# An antibody Fv against a VRR-NUC domain protein

## The starting design

The binder is an antibody Fv, and its target is a VRR-NUC domain protein from Bacteroidota.

Target: MSEIQLQSKCFQWLWNNYPQTRRKFFHVPNGGSRNAVEGMQLKASGVVAGIPDCVLIHMGNAYGFEMKTQSGKVSPEQQKVHKVWQDDGTPVYIIRSFEEFQFEIFTIIGEPKKEVAA

Starting design: VH: QVQLVQSGAEVKKPGSSVKVSCKASGGTFTRYKINWVRQAPGQGLEWMGGILVLPGIPNYAQKFQGRVTITADKSTSTAYMELSSLRSEDTAVYYCARQDFYPGYTLWYFPVWGQGTTVTVSS VL: QSVLTQPPSASGTPGQRVTISCSGSSSNIGSYSVNWYQQLPGTAPKLLIYDNNERASGVPDRFSGSKSGTSASLAISGLQSEDEADYYCAAWDDSLDENVFGGGIKLTVL

A model of the two together, with the target as the first chain:
Amino acid sequence: MSEIQLQSKCFQWLWNNYPQTRRKFFHVPNGGSRNAVEGMQLKASGVVAGIPDCVLIHMGNAYGFEMKTQSGKVSPEQQKVHKVWQDDGTPVYIIRSFEEFQFEIFTIIGEPKKEVAA
Amino acid sequence: QVQLVQSGAEVKKPGSSVKVSCKASGGTFTRYKINWVRQAPGQGLEWMGGILVLPGIPNYAQKFQGRVTITADKSTSTAYMELSSLRSEDTAVYYCARQDFYPGYTLWYFPVWGQGTTVTVSS
Amino acid sequence: QSVLTQPPSASGTPGQRVTISCSGSSSNIGSYSVNWYQQLPGTAPKLLIYDNNERASGVPDRFSGSKSGTSASLAISGLQSEDEADYYCAAWDDSLDENVFGGGIKLTVL
């Protein structure tokens, strides 16, 4: 399973099973074609290499998700960003399987109906 | 040391249902996926499905979708597999097997198996 | 038909080296680690090899595993009479979202 296939499976599952996360879980685009001029324009506009593939906003907190194949490595740029986020108290999860994602989502949110109406 | 102990042998008639239990002792039950694997007489191993215990999320082999229900009871550290609409070809030994989940790791193997539960379907 | 293909049987004599094969596809062995289970007559399966080539606790070093592309092999050196058993390869398959097993191979020690 490729990273984008895993990411898409995780996104669709979360959308369907955790409707309270809609518009709070999103892909951060960090790929695409680049030339020297385009690269400088993106950096000047605030694009940061190594940002996690996906972000969840839940109860005022942010959670990063890095999607990897079974053998995929966390790049040096990603490692730098993950450390900066984690030092600020923002978790970043490395996800190598769909079931791993399901496990981590339950750890963060619980059951879809665990949010009790207050 | 973790052990998986299954319920005893069952004899069933065609068209009925069977529910096999799998009790885990030792370890942390909520960190497991409990898998169910069956073996008909003289045949190979066949994965039926499993359940991620903590979130309570099952997944089923397509062959058994609609006939199998897998559940877990966290308070008793017990998983269950129920197979409905039994036929003679469902005669088999049914095993549960533990798969471990850790944050940031995916482990694809079953280090611990139950002793097996023989289910005989005959008229 | 099993998703993973194994020959149905193999044989050897004590002291011999035997190799047991397992053939799959890119959606299973090609993308996920291969695990091997030994099943002695009348007993539950036991984990023998995990993560392609790691021996489970208590498994003698005469058992070894390997993987190349979409195929895997289990080798047993110094074959002993207690090695007579059924052997299964296993892997996750991401096109099926299932754990898949080989059909099993009966090893006879003559």

The prefixes H: and L: mark the binder's heavy and light chains, and unprefixed residues belong to the target. Numbering is sequential along each chain and follows no antibody scheme. Every structure, and every verdict on whether a change helps, harms or maintains binding, is computed rather than measured.

The heavy chain sits against a target helix. In CDR-H2, H:L52 packs against E99 and Q102, H:L54 and H:P55 cover F103 and F106, and H:I57 meets W13 and Q102. H:K33 forms a salt bridge with E99. CDR-H3 rests H:F101 on E99 and F103 and hydrogen-bonds to E100, S97 and Q70. The light chain reaches Q70, M1 and K9.

Each variant is compared with its parent, the best design so far.

## Variant 1: H:T30D and L:D94L

H:T30D with L:D94L ranks higher and becomes the parent. In CDR-L3, leucine gives up the aspartate's hydrogen bond to the M1 backbone but still packs against that nonpolar residue. H:30, in CDR-H1, only grazes F103 before and after.

Elsewhere, H:R31 settles on F103 and the H:G104 backbone bonds to R96, while packing is lost between H:K33 and E99, H:L54 and F103, and L:Y32 and Q70. The benefit may be indirect, and neither substitution can be credited alone.

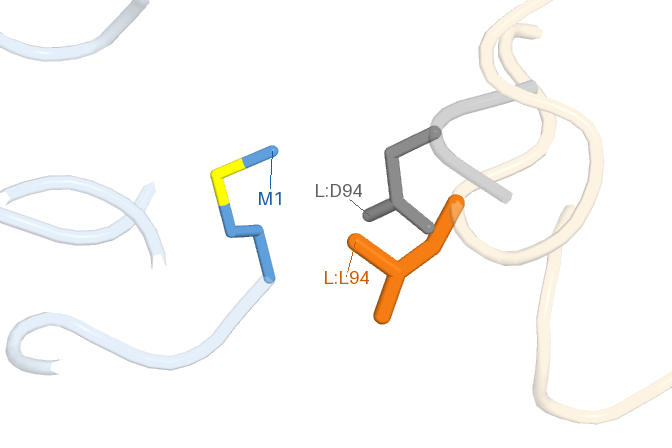
L:D94L beside M1, with the old side chain gray, the new one orange and the target blue. The close-ups each come from a single predicted structure, whose polar contacts are dashed; only those that persist from model to model count as bonds in the text.

## Variant 2: H:L52N and H:P103N

With H:L52N and H:P103N, the design ranks far lower and has no reliable predicted pose. In the parent, H:L52 lies against E99, Q102 and F103, while H:P103 of CDR-H3 brushes E100 and E104. Polar asparagine may be a poor partner for the F103 ring, and removing proline may loosen the loop.

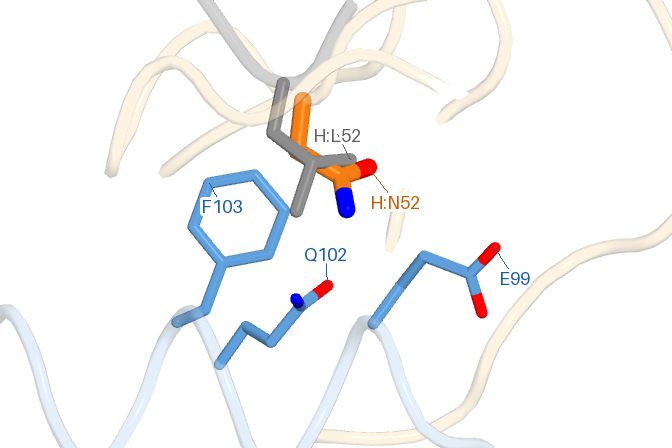
H:L52N laid onto the parent's pose, near E99, Q102 and F103.

## Variant 3: L:S33R and L:L94T

L:S33R and L:L94T leave the ranking about level, so the parent stays. In CDR-L1, serine's hydrogen bond to Q70 gives way to one from arginine to the Q70 backbone. Threonine packs against M1 as leucine does, and L:Y32 regains its packing on Q70. Both sites seem to tolerate these exchanges, which keep the same partners.

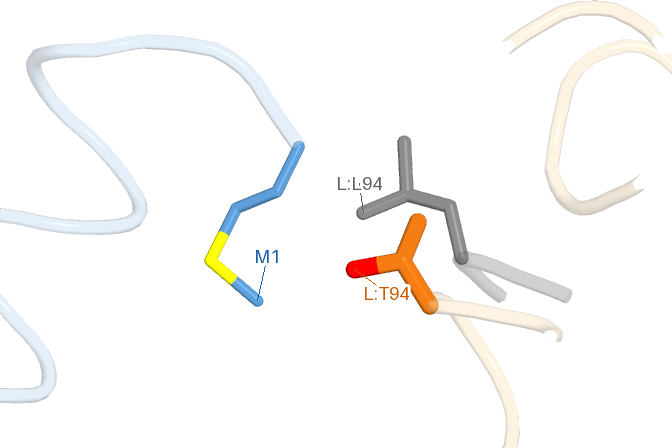
L:L94T next to M1.

## Variant 4: H:Y105W and H:W108Y

The CDR-H3 pair H:Y105W and H:W108Y ranks far lower, with no dependable placement on the target. The parent's H:Y105 bonds to E100 through its backbone, and H:W108 lies against Q70 and S97. Both sites stay aromatic, which suggests that ring size or shape matters at one or both.

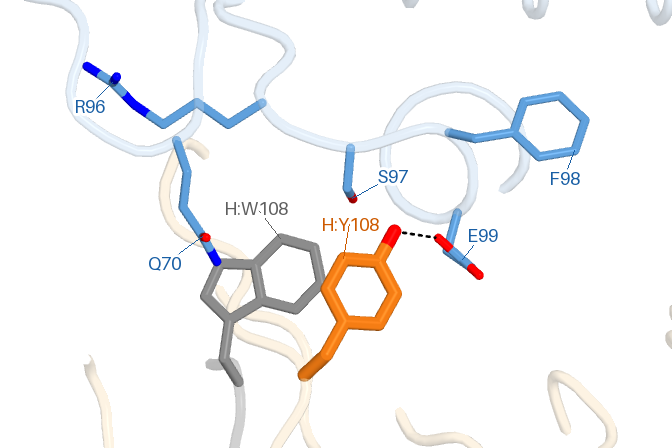
H:W108Y with Q70, R96, S97, F98 and E99.

## Variant 5: H:F29N and L:W92Y

Combining H:F29N and L:W92Y gives a design that ranks higher, and both are carried forward. H:29, in CDR-H1, has no stable target contact in either form, and tyrosine in CDR-L3 drops tryptophan's faint contact with E99.

The new interactions arise elsewhere. H:R31 hydrogen-bonds to T107, and L:D97 packs against K9, though it also nears the like-charged E99. The loops may have adjusted, since contacts at the substituted sites do not explain the gain.

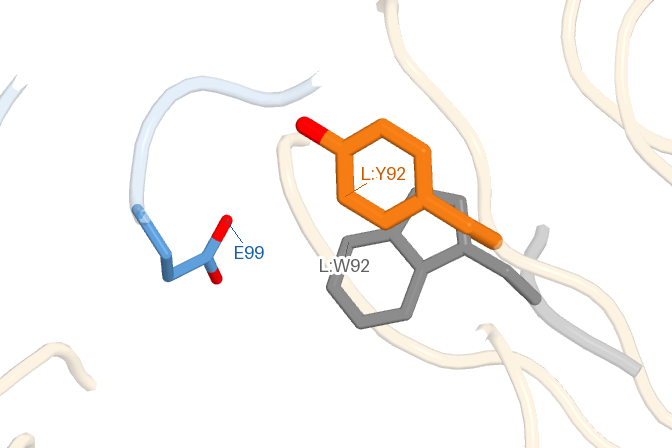
L:W92Y near E99.

## Variant 6: H:Y32A and H:F101L

H:Y32A plus H:F101L ranks lower. Alanine in CDR-H1 loses tyrosine's light touch on F103. Leucine in CDR-H3 packs against E99 and E100, whereas phenylalanine reaches E99 and F103. H:L54 picks up F103, but H:L52 leaves Q102 and F103, and H:R31 loses its bond to T107. Poorer coverage of the F103 ring is a plausible cost.

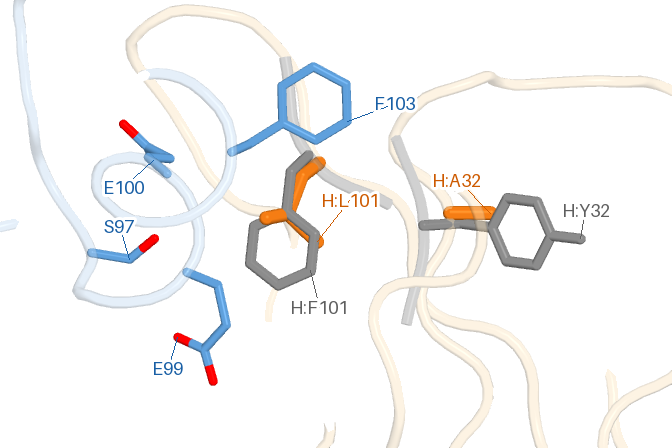
H:F101L and H:Y32A with S97, E99, E100 and F103.

## Variant 7: H:R31F, H:I57H, H:Y105K and L:D51Q

Together, H:R31F, H:I57H, H:Y105K and L:D51Q rank far lower and yield no trustworthy pose. The parent's H:R31 packs against F103, forms a salt bridge with E104 and hydrogen-bonds to T107. Phenylalanine could offer only the packing.

Histidine also adds polarity where H:I57 meets W13 and Q102. Lysine replaces a tyrosine whose backbone bonds to E100, and L:D51, in CDR-L2, has only marginal contact with Q70 to lose. Any of these could contribute.

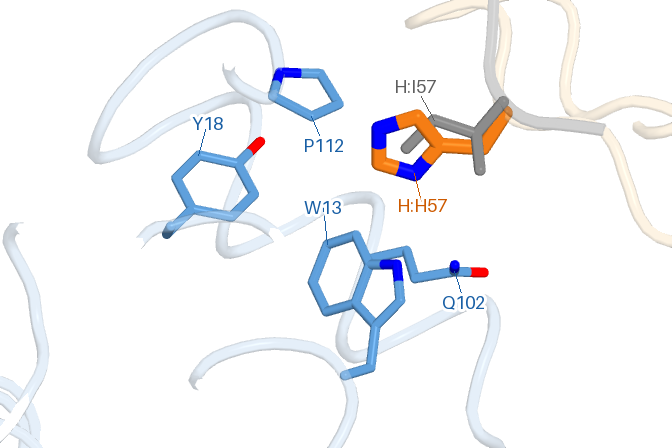
H:I57H laid onto the parent's pose, among W13, Y18, Q102 and P112.

## Variant 8: H:Y102R and H:Y105W

The variant carrying H:Y102R and H:Y105W ranks far below the parent. Arginine might be expected to pair with E100, but like tyrosine it only skims it. Tryptophan keeps the backbone bond to E100 and adds packing against R96, while H:W108 gains a hydrogen bond to Q70.

However, backbone hydrogen bonds linking H:T106 to E100 and L:S33 to Q70 disappear, as does L:D97's packing on K9. The new side chains may disturb how CDR-H3 seats.

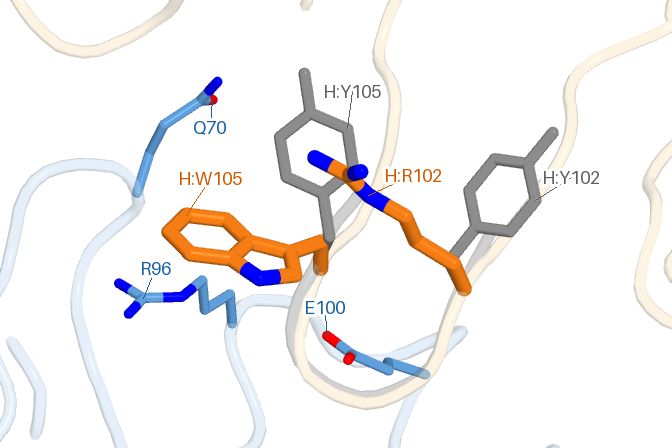
H:Y105W and H:Y102R with Q70, R96 and E100.

## Variant 9: H:R31D and L:D97I

H:R31D with L:D97I ranks far lower. Aspartate loses arginine's links to E104 and T107 and scarcely reaches F103. Isoleucine in CDR-L3 packs against K9 and F98 and removes the like charge near E99, but sacrifices the K9 salt bridge.

The pose shifts: H:N59 and H:L54 gain contacts, while H:L52 leaves Q102 and F103 and H:G104 releases R96. The added packing apparently cannot make up for the lost charge pairing.

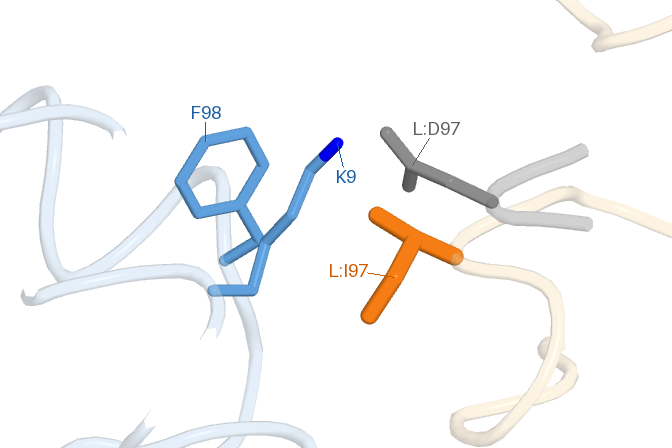
L:D97I beside K9 and F98.

## Variant 10: H:W108Y and L:Y92W

Pairing H:W108Y with the reversion L:Y92W ranks lower. The smaller ring at H:108 keeps Q70 but loses S97, and the restored L:W92 brushes E99. L:S33 loses its bond to the Q70 backbone, and L:D97 no longer packs against K9 or crowds E99. Both variants containing H:W108Y fall, which hints that tryptophan fits better, though neither isolates it.

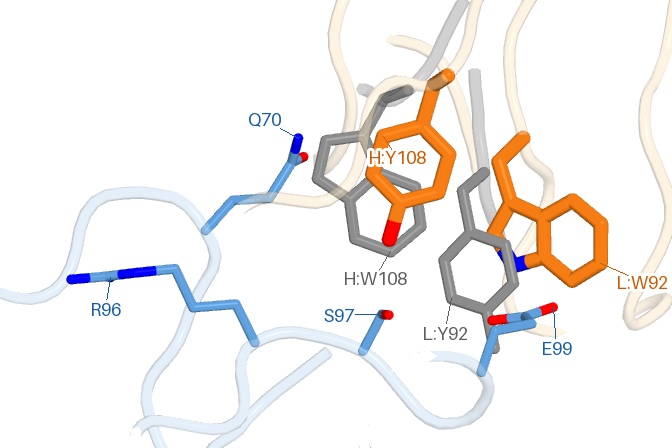
H:W108Y and L:Y92W with Q70, R96, S97 and E99.

## Variant 11: H:P55I, H:L107T, L:A56P and L:L94D

With H:P55I, H:L107T, L:A56P and L:L94D, the design ranks higher and becomes the parent. Isoleucine keeps proline's contacts with F103 and F106 and adds Q102, so its branched, nonpolar side chain seems to suit this aromatic patch. L:L94, which in the parent lies against S2 and Q5, reverts to aspartate and recovers the packing and backbone bond with M1. H:107 in CDR-H3 and L:56 in CDR-L2 make no lasting contact either way.

H:L54 returns to F103, and hydrogen bonds form from H:W108 to Q70 and from L:Y32 to the M1 backbone. H:I57 leaves Q102, and the backbone bonds joining H:Y105 to E100 and L:S33 to Q70 lapse. The credit belongs to the set as a whole.

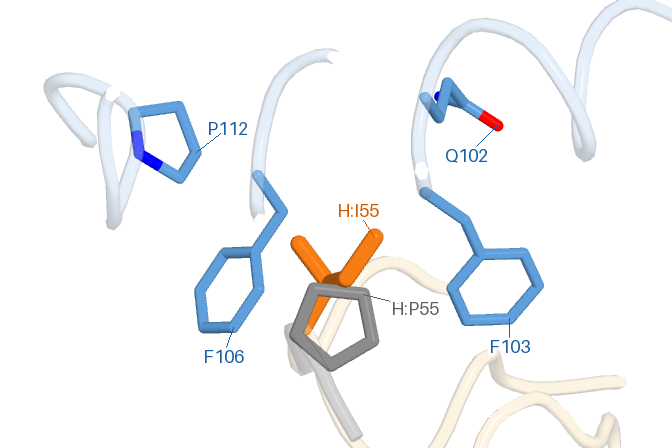
H:P55I with Q102, F103, F106 and P112.

## Variant 12: H:I55F and L:Y32T

H:I55F and L:Y32T send the ranking far lower. Phenylalanine touches the same residues as isoleucine, but nearby H:I57 comes off W13, perhaps because of the added bulk. Threonine in CDR-L1 loses tyrosine's bond to M1 and hardly reaches Q70. Hydrogen bonds also rearrange, with H:Y105 and L:S33 gaining and H:T106 and H:W108 losing. Either substitution could be responsible.

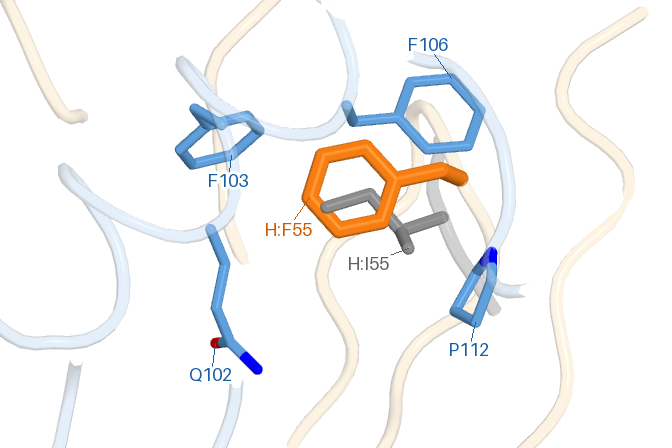
H:I55F with Q102, F103, F106 and P112.

## Variant 13: H:Y32S and L:D97E

H:Y32S with L:D97E ranks lower. Serine grazes F103 as tyrosine does, and the longer glutamate preserves the salt bridge to K9. The contacts do not explain the drop, although the tyrosine ring may help support the binder's own loops.

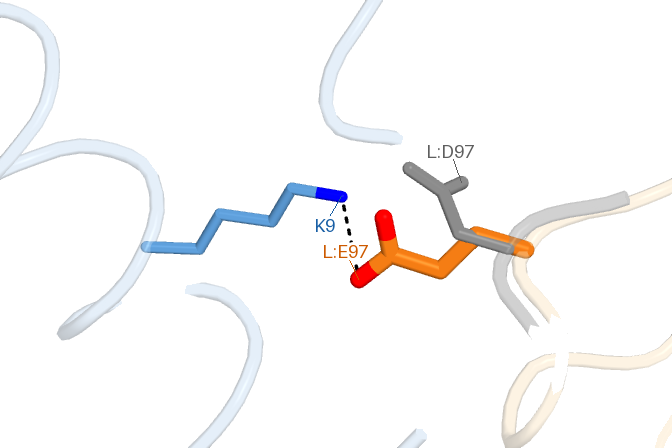
L:D97E beside K9.

## Variant 14: H:R31S and H:I55F

The combination of H:R31S and H:I55F ranks far lower, and its pose is uncertain. Serine is uncharged and probably too short to span F103, E104 and T107 as arginine does. Phenylalanine may crowd the space that isoleucine fills against Q102, F103 and F106.

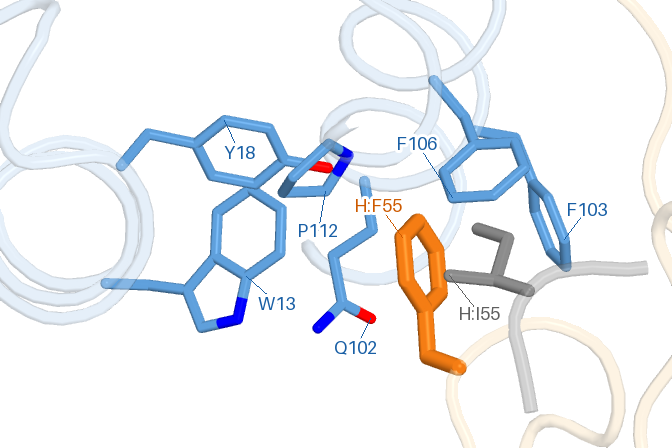
H:I55F among W13, Y18, Q102, F103, F106 and P112.

## Variant 15: H:R31L and H:L54F

H:R31L plus H:L54F ranks far lower, with no convincing bound arrangement. Leucine can mimic arginine's nonpolar stem but not its bonds to E104 and T107. At H:54, a rigid ring may fit against F103 and F106 less well than the parent's leucine.

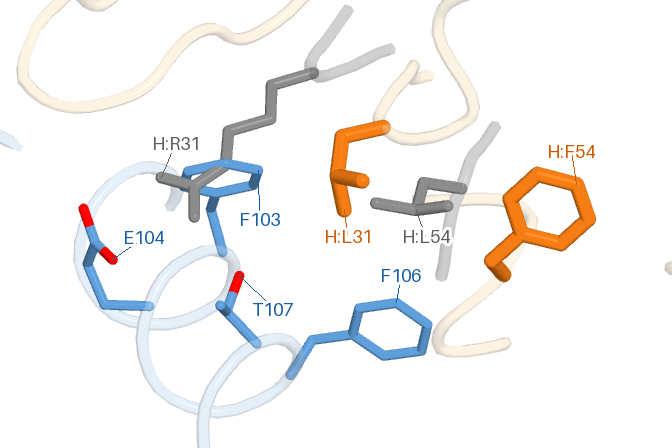
H:R31L and H:L54F with F103, E104, F106 and T107.

## Variant 16: H:R31K, H:I55N, H:P103H and L:Y32Q

The set H:R31K, H:I55N, H:P103H and L:Y32Q ranks far lower. Lysine retains F103 packing and the E104 salt bridge but misses T107. Asparagine loses Q102 and puts an amide against F103 and F106. Histidine gains packing on Y93 and a hydrogen bond to E104, while glutamine trades tyrosine's M1 bond and Q70 packing for a hydrogen bond to Q70.

The pose shifts, breaking backbone bonds from H:G104 to I94 and from H:T106 to E100, along with H:W108's bond to Q70. Unseating CDR-H3 may outweigh the new contacts.

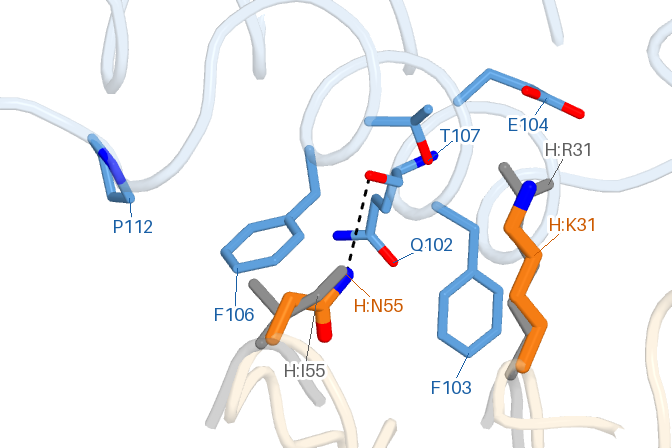
H:R31K and H:I55N with Q102, F103, E104, F106, T107 and P112.

## The best design

Variant 11 is the best overall, ranking far higher than the start in predicted binding. It carries H:F29N, H:T30D, H:P55I, H:L107T, L:A56P and L:W92Y, with L:94 back at its original aspartate.

Final design: VH: QVQLVQSGAEVKKPGSSVKVSCKASGGTNDRYKINWVRQAPGQGLEWMGGILVLIGIPNYAQKFQGRVTITADKSTSTAYMELSSLRSEDTAVYYCARQDFYPGYTTWYFPVWGQGTTVTVSS VL: QSVLTQPPSASGTPGQRVTISCSGSSSNIGSYSVNWYQQLPGTAPKLLIYDNNERPSGVPDRFSGSKSGTSASLAISGLQSEDEADYYCAAYDDSLDENVFGGGIKLTVL

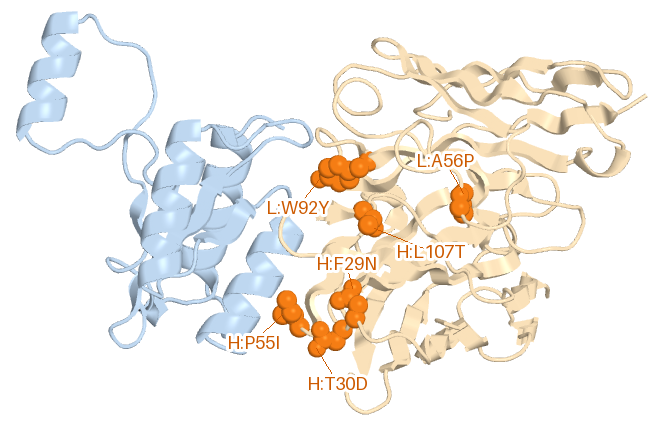
The final complex, with the target pale blue, the binder pale orange and side chains that differ from the start as orange spheres.

## What this target wants

The predictions favor nonpolar coverage of the helix face around Q102, F103 and F106. Aliphatic H:L52, H:L54 and H:I55 and aromatic H:F101 provide it, with H:I57 against W13.

Around that patch, they favor complementary charges: H:R31 with E104, H:K33 with E99, framework H:K74 with E111, and L:D97 with K9. Arginine seems especially apt at H:31, where it also reaches F103 and T107. Every variant replacing it ranks far lower, though always alongside other substitutions.

The modelled interface also rests on hydrogen bonds from the H:G104 backbone to I94, R96 and E100, and from the small, polar H:T106 to S97 and E100. The large aromatics H:W108 and L:Y32 pack against Q70, and L:Y32 and L:D94 bond to the M1 backbone, although L:94 tolerates other side chains.

Because the substitutions come in groups, the cautions are inferences. The predictions argue against polar residues or bulkier rings at the CDR-H2 packing sites, smaller replacements for H:Y32, H:F101, H:W108 or L:Y32, trading salt bridges for packing, and new CDR-H3 contacts that cost the loop its backbone hydrogen bonds.